Tuning a nanobody against the amidase AmpD

The target is 1,6-anhydro-N-acetylmuramyl-L-alanine amidase AmpD from a Gammaproteobacteria bacterium.

Target sequence: MQLDTSTGLMQGARYAESPNCDARQHHDEPEAIIVHCISLPPGEYGGDQVERFFGNQLNGDEHPYFAEIAALTVSAHFFIRRDGELLQFVPTNQRAWHAGESYCLGRPLVNDFSIGIELEGLDTDADGFTAEQYSALNELVAELRANYPKIKSQHLFAHSDIAPGRKPDPGPYFDWQRVIGES

Starting nanobody, numbered sequentially along the chain: QVQLVESGGGSVQAGGSLRLSCAASGSISDLSLMGWFRQAPGKEREGVAALNSEKGKTYYADSVKGRFTVSLDNAKNTVYLQMNSLKPEDTALYYCAAFRFWDLTDLGSVSSLYWGQGTQVTVSA

Nothing here is measured in a lab: all structures and binding effects are computational predictions.

1. Against the target, Leu33Tyr in the nanobody's CDR1 makes for a worse predicted binder. Neither sequence docks convincingly, so contacts cannot say why. The starting design remains the template, the best design so far, on which each change is tried.

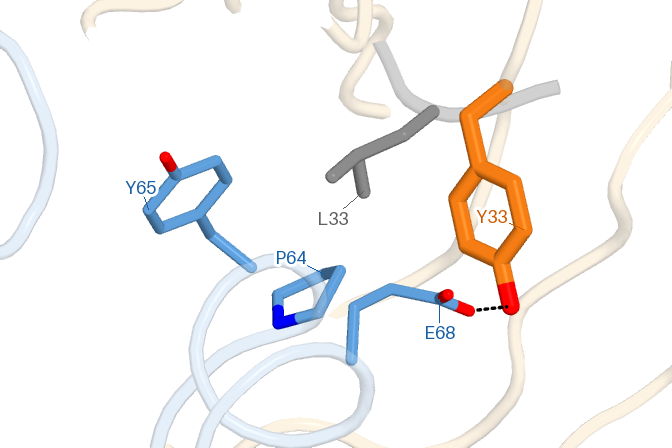
Leu33Tyr with target Pro64, Tyr65 and Glu68, showing the old side chain in gray, the new one in orange and target residues in blue. In every panel, a dashed line is a polar contact in that particular model; some don't hold up in repeat predictions, and the text doesn't count them.

2. Once Val110Leu is introduced in CDR3, the nanobody is predicted to bind more tightly. A credible pose appears, with Leu110 against the target's Phe53, Ile69 and Leu72. The longer side chain may help it reach this hydrophobic patch. This variant becomes the template.

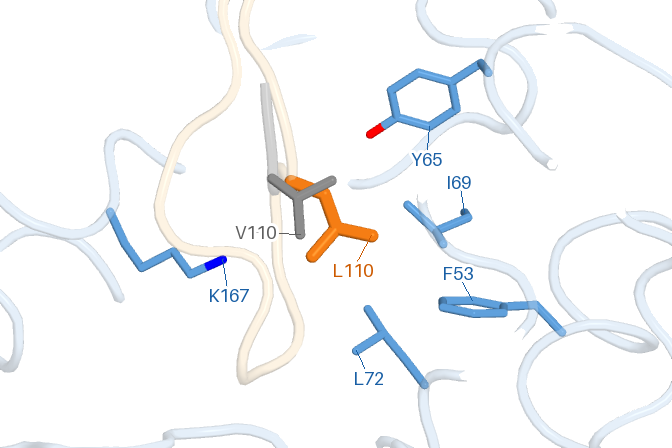
Val110Leu with target Phe53, Ile69 and Leu72.

3. Applied together in CDR3, Trp102Phe and Ser112Asp are predicted to be roughly neutral. The smaller ring keeps the target's Pro168 and trades Arg166 for Lys167, while Asp112 gives up serine's hydrogen bond to target Asp123. Binder Asp103 loses a salt bridge, but binder Phe101 gains contact with target Ile69, so gains and losses may cancel. The template stays.

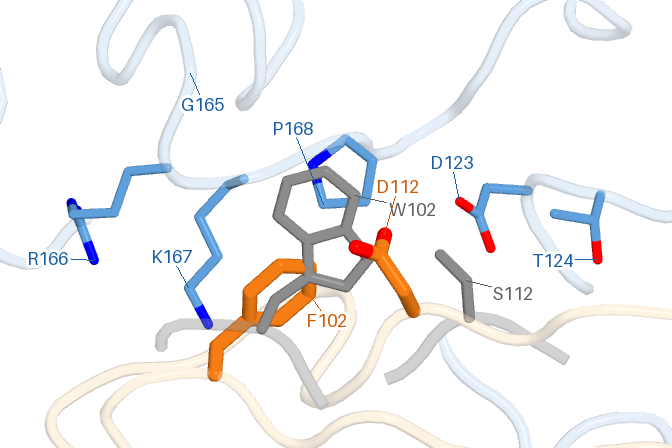
Trp102Phe and Ser112Asp with target Asp123, Arg166, Lys167 and Pro168.

4. Our model suggests that Leu113Tyr in CDR3 severely hinders recognition of the target. Leu113 rests against the target's Pro42 and Leu122, with a backbone hydrogen bond to Thr124. With tyrosine no reliable pose remains, perhaps because the ring is too bulky for this spot. Leucine is kept.

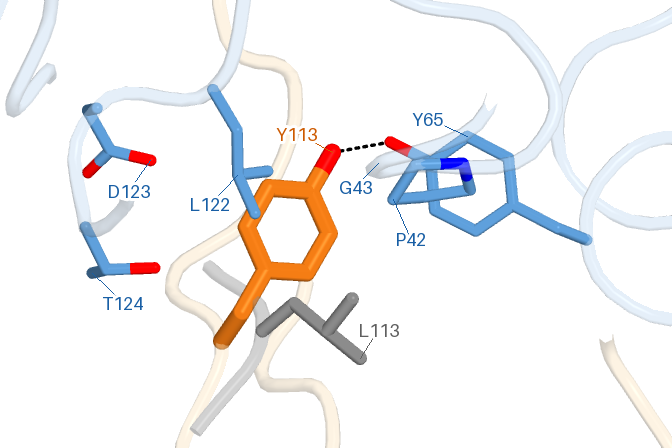
Leu113Tyr with target Pro42, Leu122 and Thr124.

5. The Leu107Gly variant is expected to gain affinity. That is surprising, since this CDR3 leucine fills a pocket lined by the target's Phe54, Val74, Ser75, Ala76, His98 and Glu118, which glycine only skims. Flexibility may let the loop settle better: binder Leu104 now meets target Leu72, and binder Ser109 moves its backbone hydrogen bond from target Asp169 to Lys167. Gly107 is carried forward.

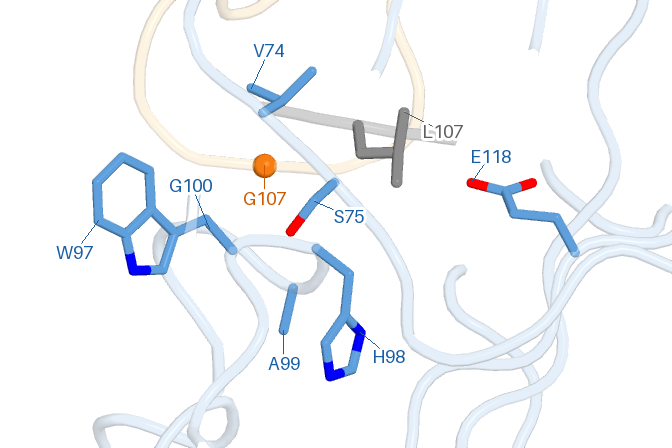
Leu107Gly with target Val74, Trp97, His98 and Glu118.

6. Thr58Ile in CDR2 and Gly108Tyr in CDR3 make for a far worse binder in the model. Thr58 only grazes the target's Pro64, and Gly108 its Glu118 and His159; the variant has no dependable pose. Tyrosine may overfill the pocket, though either change could be responsible. Both are dropped.

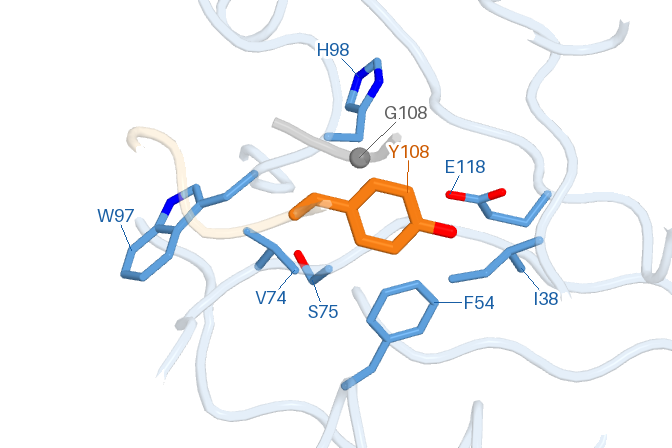
Gly108Tyr, laid onto the earlier design's pose, with target Phe54, Val74, His98 and Glu118.

7. Once Tyr59Trp in CDR2 and Gly108Ile are introduced, the nanobody becomes a tighter predicted binder. The pose shifts, and Ile108 enters the pocket that Leu107 once held, touching the target's Phe54, Val74, His98 and Glu118 while its backbone hydrogen-bonds to His98 and Lys167. Trp59 keeps tyrosine's contacts with target His63 and Pro64, adds Asp61, and hydrogen-bonds to the Gly60 backbone. A branched hydrocarbon in a pocket and a broad ring on a surface are both plausible gains, so the pair shares the credit and joins the template.

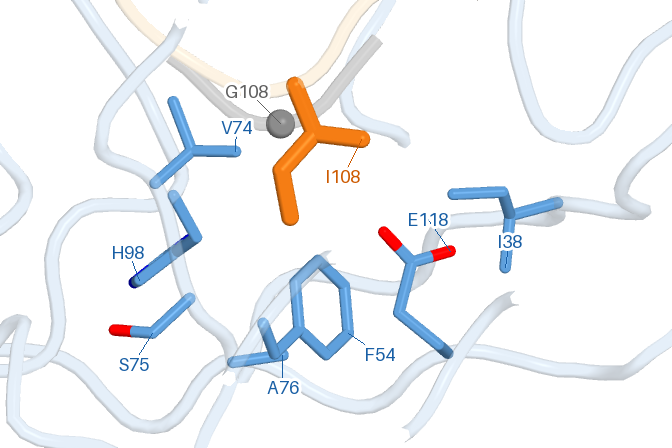
Gly108Ile with target Phe54, Val74, His98 and Glu118.

8. Applied to this template, Trp59Tyr and Gly107Leu are predicted to be highly detrimental. Both residues served in earlier complexes, yet now the docking becomes uncertain. Tyrosine may miss tryptophan's bond to the target's Gly60, and leucine may compete with binder Ile108 for the pocket. The template is unchanged.

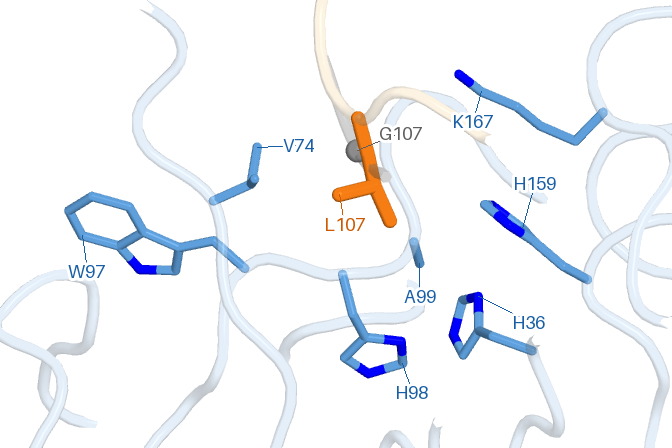
Gly107Leu with target Val74, His98, Ala99 and Lys167.

9. Our model suggests that Asn52His in CDR2, with Trp102Phe, greatly hinders recognition. His52 preserves the hydrogen bond to the target's Glu68, but Phe102 retains only Pro168, losing Gly165 and Arg166. The pose shifts, costing binder Trp59 its hydrogen bond and framework Phe37 its hold on target His63 and Pro64. Which change drives this is unclear, and neither is kept.

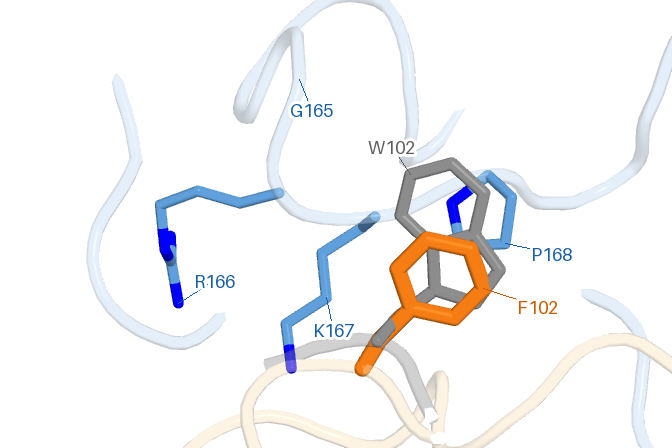
Trp102Phe with target Gly165, Arg166, Lys167 and Pro168.

10. The variant with Trp59Tyr and Gly107Pro is expected to lose much of its affinity. No convincing complex forms. Gly107 lies close to the target's Val74, His98 and Lys167, where a rigid proline could distort the loop, but losing the tryptophan could matter just as much. The template stands.

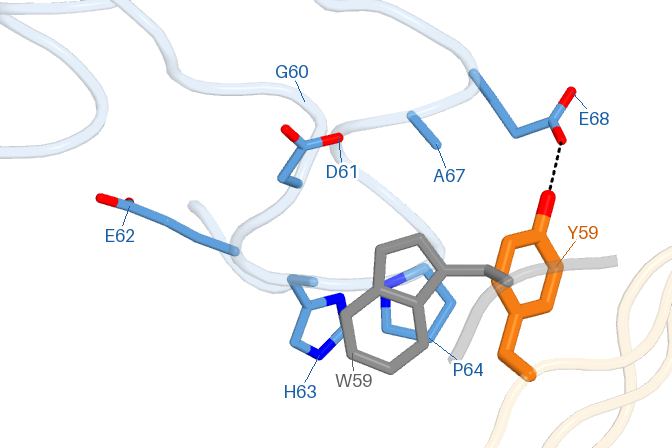
Trp59Tyr with target Gly60, Asp61, His63 and Pro64.

11. Against the target, Leu104Ala and Asp106Ser in CDR3 make for an essentially unchanged predicted binder. Ala104 loses contact with the target's Ile69. Ser106 gives up the salt bridge to target Arg166 and the hydrogen bond to the Glu101 backbone, but keeps a backbone bond to Lys167. The lost contacts appear dispensable here, though the changes are not adopted.

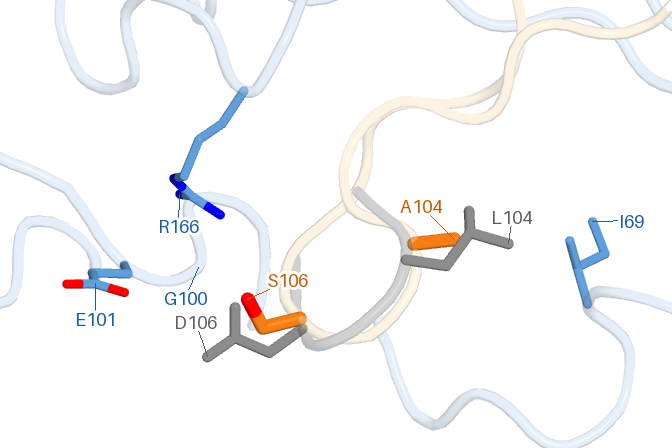
Leu104Ala and Asp106Ser with target Ile69, Glu101 and Arg166.

12. With Ser112Glu, the nanobody is predicted to bind neither more tightly nor more weakly. Serine brushes the target's Asp123 and Thr124, and glutamate only Thr124, suggesting a tolerant edge position. Backbone hydrogen bonds from binder Asp103, Asp106 and Ile108 disappear without evident cost. Serine stays in the template.

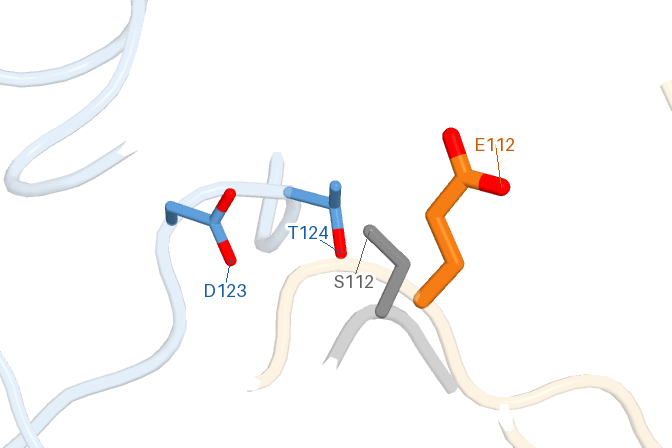
Ser112Glu with target Asp123 and Thr124.

13. Applied together, Leu33Gly and Gly107Val are predicted to be very harmful to binding. The model can no longer place the nanobody reliably. Glycine removes the side chain that lies against the target's Pro64, while valine adds bulk beside binder Ile108. Either could be the cause, and both are discarded.

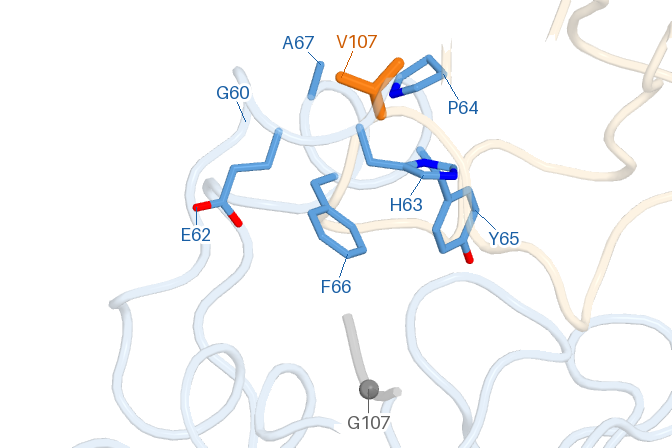
Gly107Val, laid onto the earlier design's pose, with target His63, Pro64 and Tyr65.

14. Our model suggests that Leu110Val with Ser112Glu enhances recognition. By now Leu110 sits against the target's Cys37 and Asp123, away from its original patch. Valine only grazes target Leu122 and Asp123, Glu112 stays peripheral, and binder Ile108 gains target Ile38 and Phe53. Since Ser112Glu alone is neutral on the same template, the gain probably comes from valine or the combination, perhaps by letting Ile108 seat more fully. Both are carried forward.

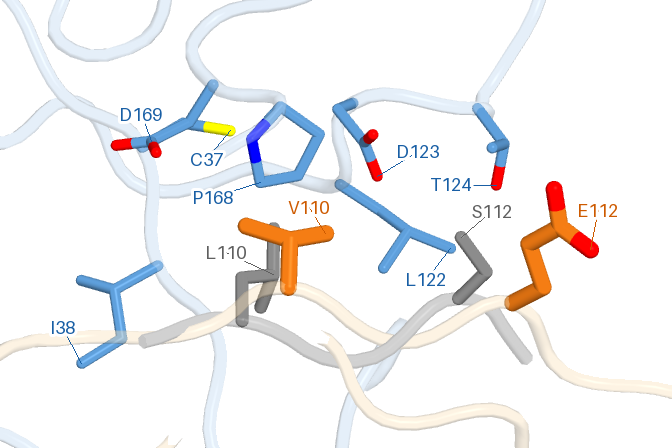
Leu110Val and Ser112Glu with target Cys37, Leu122, Asp123 and Thr124.

15. The variant with Trp59Tyr and Trp102Phe is expected to lose affinity sharply. In the template, Trp59 covers the target's His63 and Pro64, and Trp102 spans its Gly165 to Pro168. With smaller rings at both sites no clear pose survives, possibly because two separate footholds weaken at once. Both tryptophans stay.

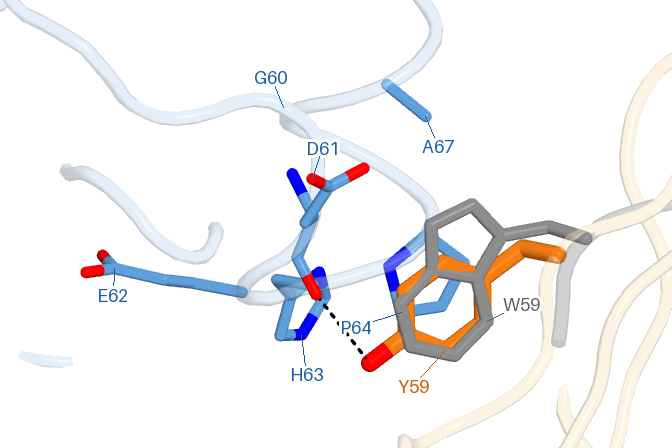
Trp59Tyr with target Gly60, His63 and Pro64.

16. Thr105Phe in CDR3 makes for a worse predicted binder. Threonine and phenylalanine both make only glancing contact with the target's Leu72, so the ring buys no extra packing. The contacts do not explain the loss, and threonine remains.

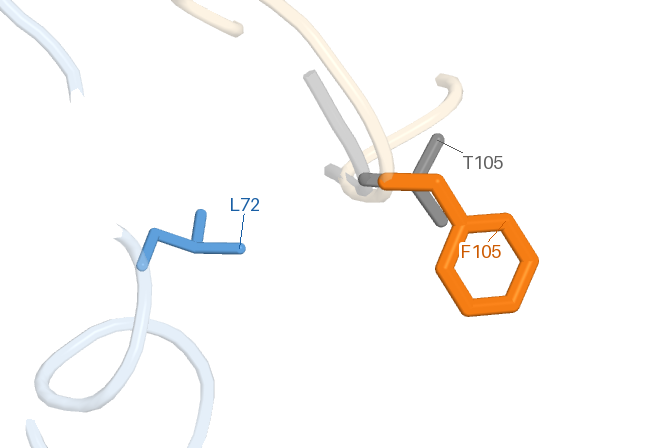
Thr105Phe with target Leu72.

17. Once Trp59Leu and Leu113Met are introduced, the nanobody becomes a much weaker binder in the model. Its placement turns uncertain. Leu113 hardly reaches the target's Pro42 in this template, so suspicion falls on position 59, where leucine offers neither a flat ring nor a hydrogen bond donor for target Gly60. That remains an inference, and the pair is dropped.

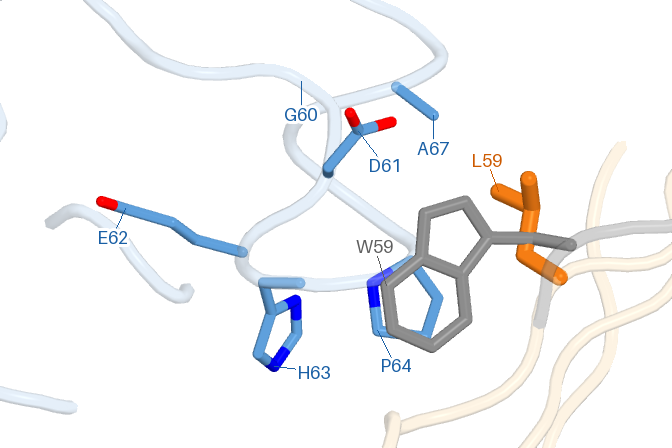
Trp59Leu with target Gly60, His63 and Pro64.

18. Applied together in CDR3, Ser111Gly and Leu113Ala are predicted to be beneficial. Ser111 only brushes the target's Asp123 and Thr124, whereas Gly111 makes a backbone hydrogen bond to its Tyr65; Ala113 keeps a light touch on Pro42. Binder Phe99 regains target Tyr65, and framework Arg45 forms a salt bridge with target Glu44, although binder Leu104 loses target Ile69. Smaller residues may let this stretch sit closer. Both changes enter the template.

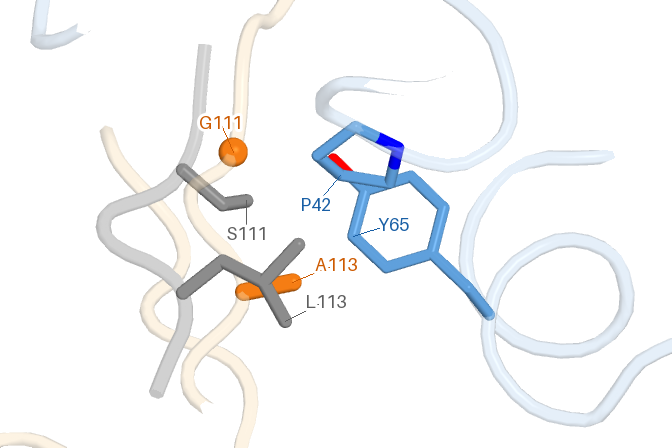
Ser111Gly and Leu113Ala with target Pro42 and Tyr65.

That last variant is the best overall, with a confidently modelled interface and far better predicted binding than the start. It carries Tyr59Trp, Leu107Gly, Gly108Ile, Ser111Gly, Ser112Glu and Leu113Ala, with position 110 back at valine.

Final sequence: QVQLVESGGGSVQAGGSLRLSCAASGSISDLSLMGWFRQAPGKEREGVAALNSEKGKTWYADSVKGRFTVSLDNAKNTVYLQMNSLKPEDTALYYCAAFRFWDLTDGISVGEAYWGQGTQVTVSA

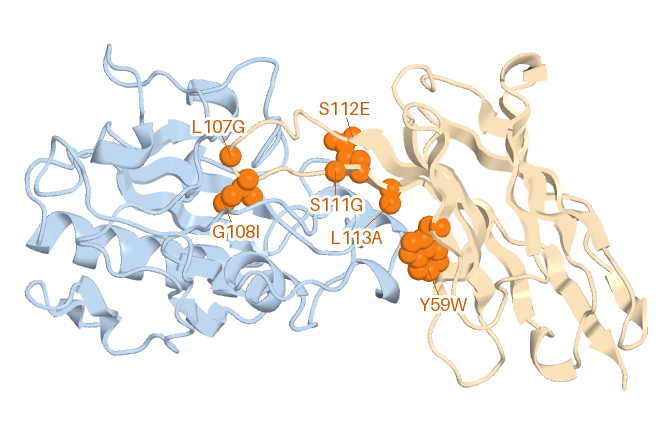
The whole final complex, with the target in pale blue, the binder in pale orange and side chains that differ from the start as orange spheres.

So what does AmpD want from a binder? The predictions favor a branched hydrophobic side chain, Ile108, in the pocket around the target's Phe54, Val74 and His98, with glycine just before it. They favor tryptophan at binder position 59, lying along target Asp61 to Pro64 and hydrogen-bonding to Gly60. Binder Leu33, Phe37 and Ala50 also gather around target Pro64, while binder Phe99 and Phe101 meet target Tyr65, and binder Trp102 rests on target Pro168.

Polar contacts complete the modelled interface: binder Asn52 and Lys55 with target Glu68, binder Arg45 with target Glu44, and binder Asp103 and Asp106 with target Arg166, although the Asp106 salt bridge appears expendable. With Ile108 in place, the predictions favor small residues at binder positions 110, 111 and 113, and tolerate glutamate at 112.

They argue against aromatic rings at binder positions 33, 105 and 113. They also disfavor replacing Trp59 or enlarging Gly107, though those changes are only ever tested alongside others.